# Side-chain swaps in a minibinder against PBS lyase

The target was PBS lyase from Methylobacteriaceae.

Target sequence: MSNDVEGLLARAVIGLDDECASAPDDMSGWRAIVRLRDRASRDVLDACLAACADADPLKRRVAAIVLGELGDSQVGSPVFGEERFRGLMDLLAAERAGAGDPDVMGAACTGLGRLHDPRAIPALLALRTYPEAAVRFGVMSGLSRHLGPHAPPAVLDALIALSADSDEDVRDWATFALGEHVEIDTPTVRAALHARLDDPYVEARHEAIEGLAKRGDPLVLPVLIRELCRGVAPKLLDAAAALATPDLCDALAAAGRDGAIFQAHHGPVDLTDDWLEAKRACGC

Starting binder: MSKIYEEVEELIKLIEENPDIDEDEKKEFIKLVARYPSSVIRFLKKGFPLPEELEKFFFELLKK

Computed backbone of the complex, before any changes:
């Protein structure tokens, strides 16, 4: 029992170690993490809690990931929820008190978010301006789980600030979280989304366009037309369908002139069905 | 070509070559990966979460 769990933990550490880049790309590390998550047993919990004190920061990071995900695929109540919460909170406190590994701290923050426990909110807010982007990303991820109609104002304010972060991934994901919560439609949220319409990172621009389109903001229309002139993209087509105005018909026709093919980094993706849906929604 | 997308290419290859996923499911999964490329990279490298839609397909792939 415990030897099988220790073997899976060791495989996960190897699979996530950037220094082992020559290892086969079979995702064996992630297969090990998924097996530990789905096993969801006391021996996995106990091994991860012990690994939170390991001298190797990569093992502490794996422990934080597994504690955050343990039993997440199971229907019903979270497995070992209180012990996982205390373990992640203690790990985060210990990292802050010592030399601190930013990847361990980020994973602990993300894991606390997956538990969806509001007792973590003060600790997450305290780290929202931490120097390392890995920590701010974990804070953004953790706080986003608490968005909703009853979100504390400090959580919303922190995510608005993180949508303007210096790190492009933090901006992108914070903008996504704000954009997706269409029930939170205030002038400050719209201003945050508008500020990302000229973001140098294409992913953050597309999140902002979709978030504003879902709110029916007509000021996004010229920006969406401009982006569609460069071709189809998944979030641009969703934004067009959400605005549902014939003013987009010329831009949609131009975007799909030579086929509705999105040029993803890993090759072309056929978006014909999405493109036809956007045209139908717009009355084209 | 950027190195950051090499692991995304491996994931797409695993999906495309999987005989247990029908062609409509492959098409939808590839569109989801194209929708969230930075999320996939951060998940593979740092264990940060995937969007829920993509996570469902990813776990199905890895259970084998």
């Amino acid at each position: 029992m415990s030897n099988d769990v220790e073997g899976l933990l060791a495989r996960a550490v190897i699979g996530l170690d950037d220094e082992c880049a020559s290892a086969p790309d079979d995702m064996s590390g992630w297969r090990a993490i998924v097996r530990l998550r789905d096993r969801a047993s006391r021996d996995v919990l106990d091994a991860c809690l012990a690994a939170c004190a390991d001298a190797d920061p990569l093992k502490r990071r794996v422990a934080a990931i597994v504690l955050g995900e343990l039993g997440d695929s199971q229907v019903g109540s979270p497995v070992f929820g209180e012990e996982r919460f205390r373990g992640l909170m203690d790990l985060l406190a210990a990292e802050r008190a010592g030399a601190g590994d930013p990847d361990v701290m980020g994973a602990a923050c993300t894991g606390l978010g997956r538990l969806h426990d509001p007792r973590a909110i003060p600790a997450l807010l305290a780290l929202r301006t931490y120097p390392e982007a890995a920590v701010r990303f974990g804070v953004m991820s953790g706080l986003s789980r608490h968005l909703g109609p009853h979100a504390p104002p400090a959580v919303l304010d922190a995510l608005i600030a993180l949508s303007a972060d210096s790190d492009e991934d933090v901006r992108d994901w914070a903008t996504f979280a704000l954009g997706e919560h269409v029930e939170i439609d205030t002038p400050t949220v719209r201003a945050a989304l508008h500020a990302r319409l000229d973001d140098p990172y294409v992913e953050a621009r597309h999140e902002a366009i979709e978030g504003l389109a879902k709110r029916g903001d007509p000021l996004v229309l010229p920006v969406l037309i401009r982006e569609l002139c460069r071709g189809v993209a998944p979030k641009l087509l969703d934004a067009a369908a959400a605005l549902a105005t014939p003013d987009l018909c010329d831009a949609l026709a131009a975007a799909g002139r030579d086929g509705a093919i999105f040029q993803a980094h890993h090759g072309p993706v056929d978006l014909t069905d999405d493109w036809l849906e956007a045209k139908r929604a717009c009355g084209c | 070509m950027s190195k950051i997308y090499e692991e995304v290419e491996e994931l797409i290859k695993l999906i495309e070559e999987n005989p247990d996923i029908d062609e409509d499911e492959k098409k939808e999964f590839i569109k989801l990966v194209a929708r969230y490329p930075s999320s996939v990279i951060r998940f593979l490298k740092k264990g940060f979460p995937l969007p829920e839609e993509l996570e469902k397909f990813f776990f199905e792939l890895l259970k084998k």

All complex structures were predicted, and every effect on binding was computed from them rather than measured.

## p.Lys64Gln

The binder's last residue, Lys64, only grazed target Arg31. According to the prediction, p.Lys64Gln made the binder no better or worse at holding the target. Gln64 brushed target Arg31 and Arg35, probably too lightly for the lost charge to matter.

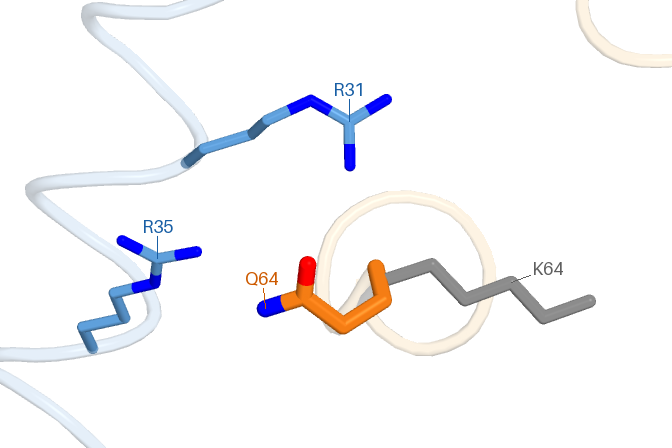
The p.Lys64Gln swap, with the old side chain in gray, the new one in orange, and target Arg31 and Arg35 in blue. Only one of the repeated predictions is pictured each time, with dashes for its possible hydrogen bonds; the discussion ignores those that don't recur across predictions.

## p.Lys27Gly

Lys27, in the binder's second helix, had no lasting contact with the target. In predicted binding, the p.Lys27Gly mutant was essentially unchanged. Glycine made no contact either, suggesting that the side chain was dispensable.

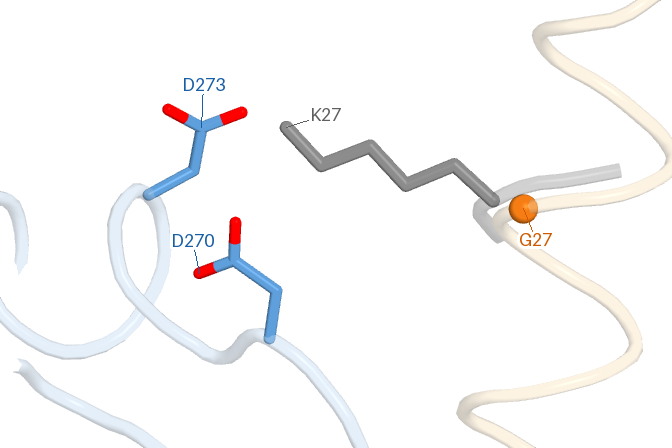
The p.Lys27Gly swap with target Asp270 and Asp273.

## p.Lys63Asn

Lys63, at the end of the binder's fourth helix, just reached target Asp38. Introducing p.Lys63Asn brought no real shift in computed binding. The new amide hydrogen-bonded to Asp38, but such a bond near a chain end may merely replace one to water.

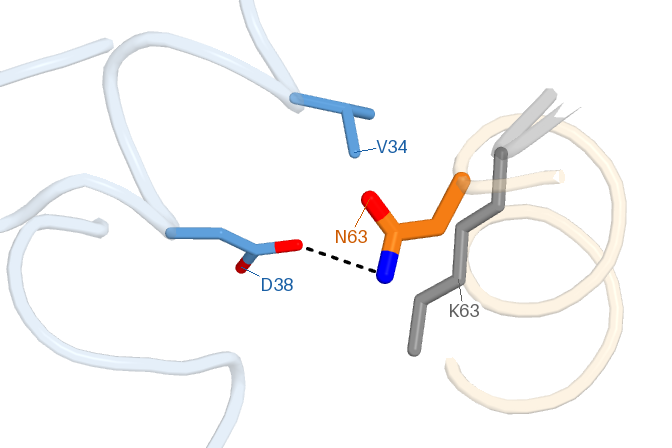
The p.Lys63Asn swap with target Val34 and Asp38.

## p.Ala34Gln

Ala34, in the binder's second helix, rested against target Phe262. The p.Ala34Gln mutant looked like a wash in the model. Gln34 lay against target Val269 instead, and binder Tyr36 met target Lys235. Binder Ile12 left target His266, however, and binder Arg35 lost its backbone hydrogen bond with Lys235, so gains and losses may have cancelled.

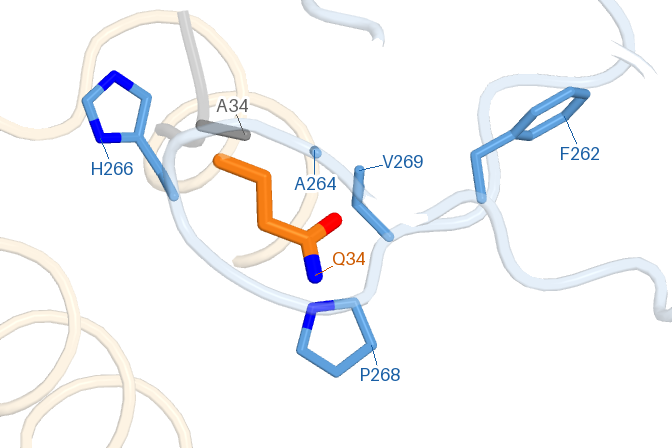
The p.Ala34Gln swap with target Phe262, His266 and Val269.

## p.Val8Ala

Val8, in the binder's first helix, leaned on target His266. With p.Val8Ala, affinity was expected to hold steady. The smaller alanine lost that contact, while binder Leu44 settled against target Trp30. The valine apparently contributed little.

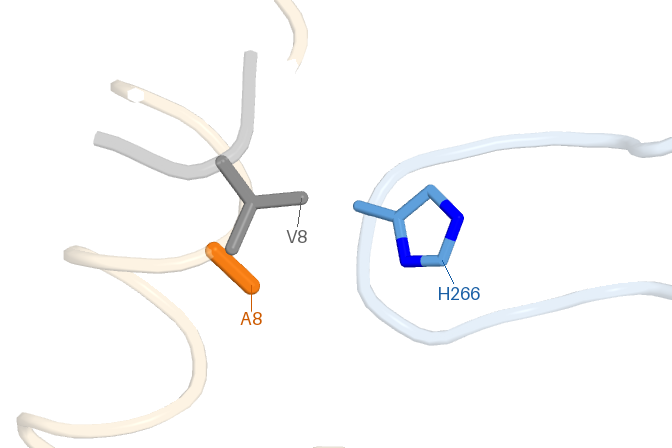
The p.Val8Ala swap with target His266.

## p.Lys27Asn

Binder Lys27, which had no stable target partner, was next swapped for asparagine. The prediction left the binder's hold about where it had been. Like glycine, Asn27 stayed clear of the target, consistent with a position outside the interface.

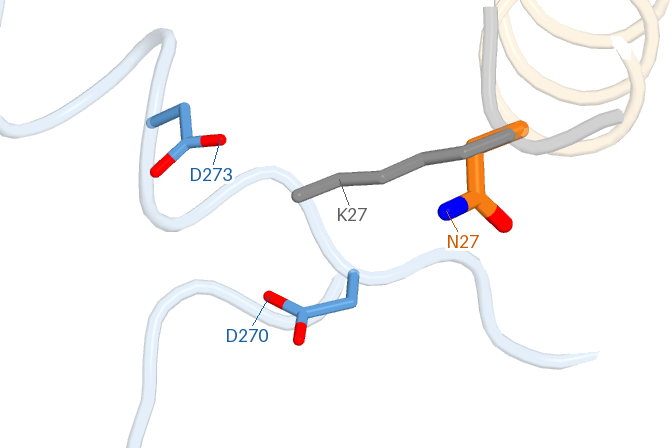
The p.Lys27Asn swap with target Asp270 and Asp273.

## p.Leu14Ile

Leu14, in the binder's first helix, did not consistently reach the target. Binding-wise, the p.Leu14Ile mutant was predicted to be unchanged. Ile14 skimmed target Met27, probably burying too little surface to help.

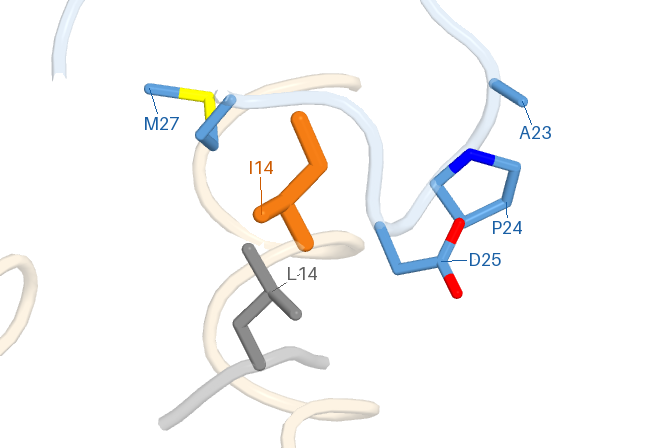
The p.Leu14Ile swap with target Pro24, Asp25 and Met27.

## p.Leu62Asp

Leu62, in the binder's fourth helix, nestled among target Met27, Trp30, Arg31 and Val34 and shared a backbone hydrogen bond with Arg31. Introducing p.Leu62Asp gave a decline in predicted binding, and the swap was dropped. The mutant could not be placed reliably on the target, leaving its contacts unknown. A short, charged side chain would likely pay heavily for shedding water in this largely hydrophobic patch.

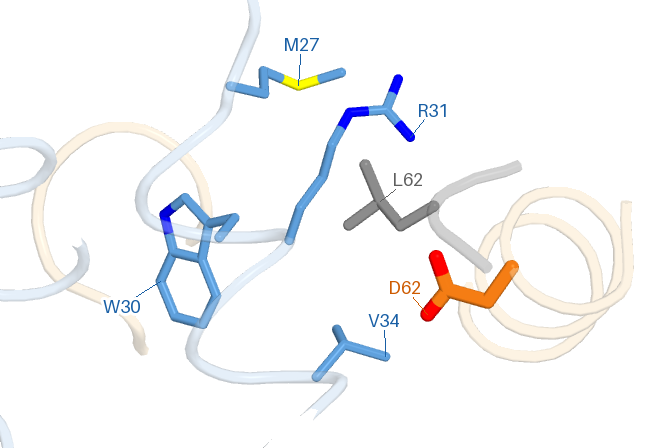
The p.Leu62Asp mutant laid onto the parent's pose, with target Met27, Trp30, Arg31 and Val34.

## p.Arg35Asp

Arg35, in the binder's second helix, formed salt bridges with target Glu210 and Asp238. It also lay against target Pro234 and the like-charged Lys235, with a backbone hydrogen bond to the latter. With p.Arg35Asp, computed affinity held steady. Asp35 kept the packing and paired with Lys235, to which binder Tyr36 now hydrogen-bonded. These gains plausibly offset the lost bridges at a site offering both charges.

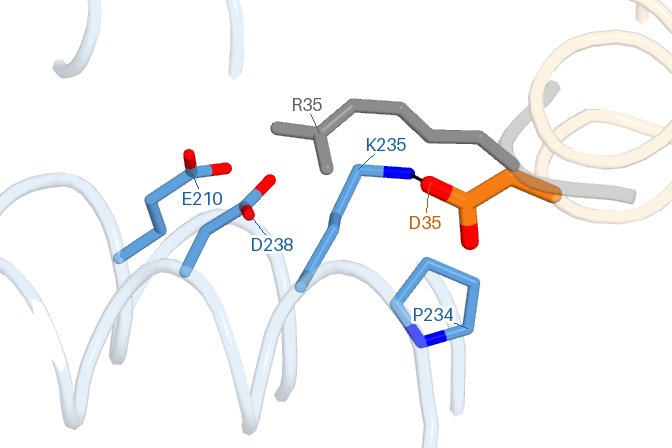
The p.Arg35Asp swap with target Glu210, Pro234, Lys235 and Asp238.

## p.Phe43Asp

Phe43, in the binder's third helix, sat against target Trp30. The p.Phe43Asp mutant looked like a draw in the prediction. Asp43 touched target Phe137 and hydrogen-bonded to target Trp173, while several other contacts rearranged. Finding a polar partner may explain why aspartate was tolerated here.

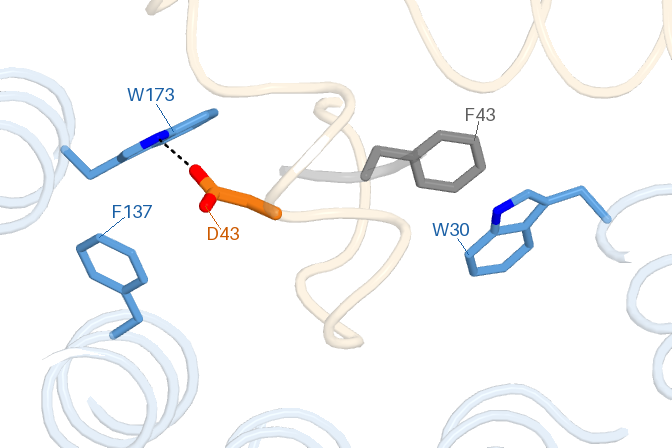
The p.Phe43Asp swap with target Trp30, Phe137 and Trp173.

## p.Leu50Phe

Leu50, in the loop before the binder's fourth helix, made glancing contact with target Trp173. According to the model, p.Leu50Phe neither tightened nor loosened the binder's hold. Phe50 only brushed target Arg145, so the ring apparently found nothing to fill. The starting design remained the parent sequence.

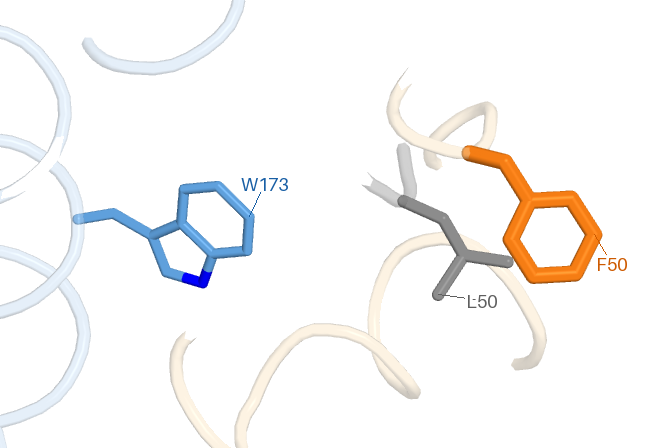
The p.Leu50Phe swap with target Trp173.

## p.Arg35Lys

Binder Arg35, bridging target Glu210 and Asp238 beside Pro234 and Lys235, was swapped for lysine. In predicted binding, this mutant was greatly improved, and it became the parent sequence.

Lys35 kept the Asp238 bridge, the packing and the backbone hydrogen bond, but lost the Glu210 bridge and the close approach to Lys235's charge. Binder Tyr36 came against Lys235, binder Phe48 moved from target Phe137 to Trp30 and Ile65, and binder Arg42 released target Asp169. The slimmer amine may have fitted better than arginine's broad guanidinium, although the contacts did not explain the size of the gain.

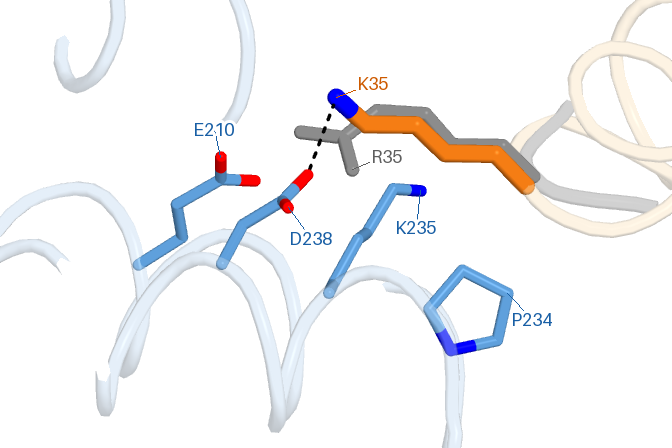
The p.Arg35Lys swap with target Glu210, Pro234, Lys235 and Asp238.

## p.Phe59Tyr

Phe59, in the binder's fourth helix, lay across target Val34 and Arg37. Introducing p.Phe59Tyr weakened modelled binding, so phenylalanine stayed. Tyr59 kept those contacts and hydrogen-bonded to target Glu69. Binder Arg42 regained target Asp169, but binder Phe48 lost target Trp30, Ile65 and Glu69. The added hydroxyl may have displaced packing worth more than the new polar bonds.

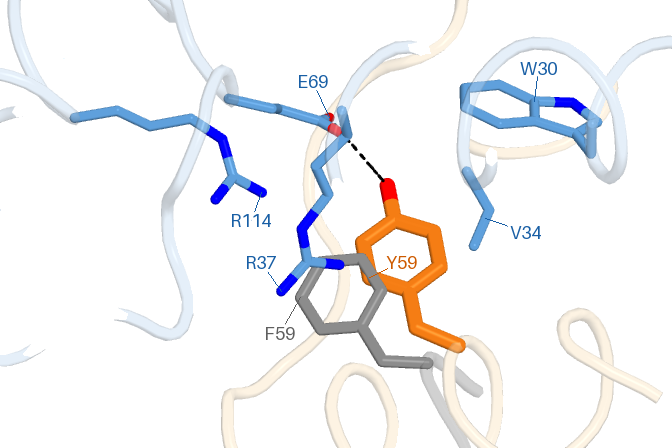
The p.Phe59Tyr swap with target Trp30, Val34, Arg37 and Glu69.

## p.Leu44Tyr

In the parent sequence, third-helix Leu44 lightly touched target Met27 and Trp30. The p.Leu44Tyr mutant looked like a large step backward in the prediction and was discarded. Tyr44 pressed against target Asp26 and Met27 and hydrogen-bonded to Asp26, while binder Phe48 shifted from target Trp30, Ile65 and Glu69 to Phe137. The bulky ring may have disturbed how the binder sat, though the contacts alone left so large a loss unexplained.

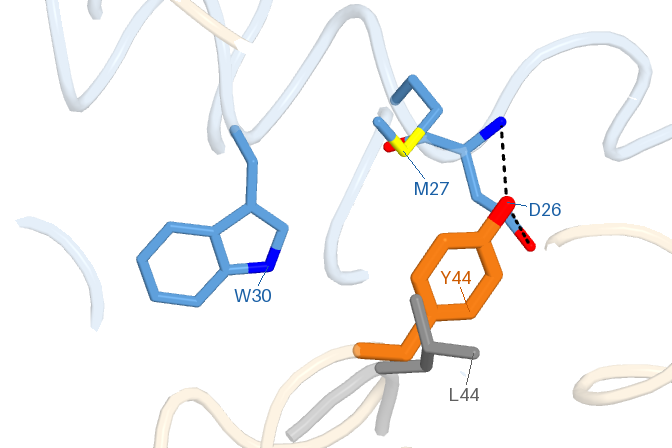
The p.Leu44Tyr swap with target Asp26, Met27 and Trp30.

## p.Ser39Lys

Ser39, in the binder's third helix, rested on target Trp173. With p.Ser39Lys, affinity was predicted to rise, and the swap joined p.Arg35Lys in the parent sequence. Lys39 ran along target Trp173 and Phe176 and formed salt bridges with target Asp172 and Glu207. Neighbouring binder Ser38 also engaged target Tyr201 and Glu203. Lysine probably suited the site because its hydrocarbon stem covered the rings while its amine reached acids beyond serine's range.

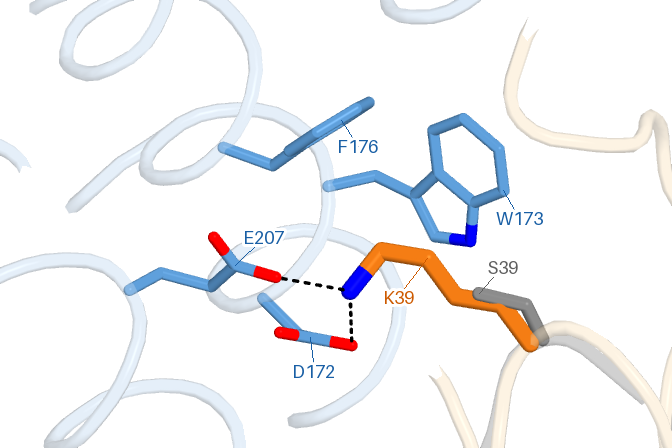
The p.Ser39Lys swap with target Asp172, Trp173, Phe176 and Glu207.

## p.Phe48Ser

In the new parent sequence, loop residue Phe48 contacted target Phe137 and Asp169. According to the prediction, p.Phe48Ser left the binder's grip about the same, and it was not kept. Ser48 still touched Phe137, while binder Glu9 and Ala34 picked up target Pro268 and His266, respectively. The ring seemed dispensable in this background, which cautioned against explaining earlier outcomes by Phe48 alone.

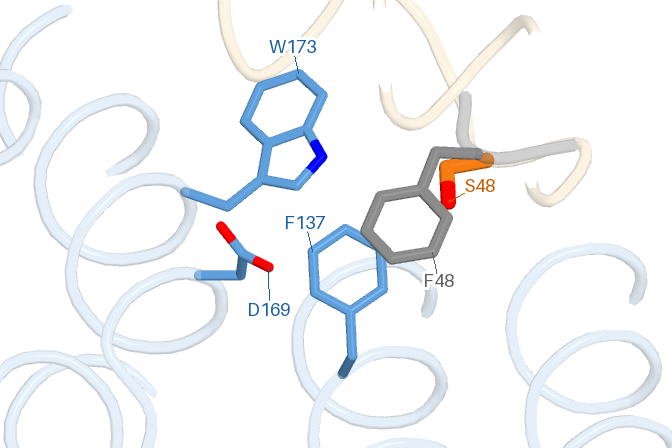
The p.Phe48Ser swap with target Phe137, Asp169 and Trp173.

## p.Lys35Asn

Binder Lys35 paired with target Asp238 and lay against target Pro234 and Lys235, whose like charge was again close. Binding-wise, the p.Lys35Asn mutant was predicted to be severely impaired, so lysine stayed. Asn35 retained only Pro234. Unlike arginine, aspartate and lysine, the short neutral amide could form no salt bridge, and it also lost the packing against Lys235; both probably contributed.

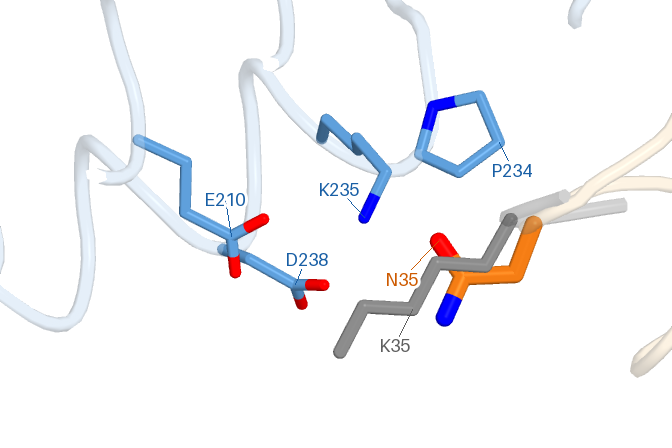
The p.Lys35Asn swap with target Glu210, Pro234, Lys235 and Asp238.

## The final design and what the predictions favored

The best design carried p.Arg35Lys/p.Ser39Lys and was predicted to bind far better than the start, with a confidently modelled interface.

Final binder: MSKIYEEVEELIKLIEENPDIDEDEKKEFIKLVAKYPSKVIRFLKKGFPLPEELEKFFFELLKK

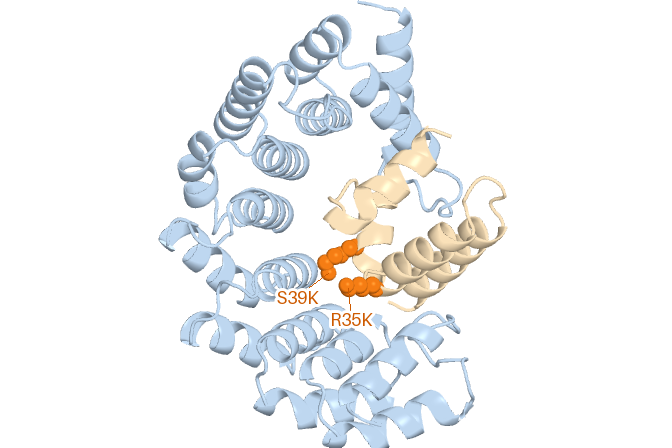
The final complex, with the target in pale blue, the binder in pale orange, and the p.Arg35Lys/p.Ser39Lys side chains as orange spheres.

The predictions favored lysine at binder position 35, reaching target Asp238 past Pro234 and Lys235, and at position 39, crossing target Trp173 and Phe176 to Asp172 and Glu207. They also favored hydrophobic side chains on the fourth helix, with Phe59 against target Val34 and Arg37, and Leu62 in the patch around target Met27 and Trp30. Binder Lys31, Arg42 and Glu55 formed further salt bridges whose importance went untested.

The swaps tried at binder positions 8, 14, 27, 34, 43, 48, 50, 63 and 64 made little computed difference. The predictions disfavored aspartate at 62, asparagine at 35, and tyrosine at 44 or 59, even though each tyrosine added hydrogen bonding to the target.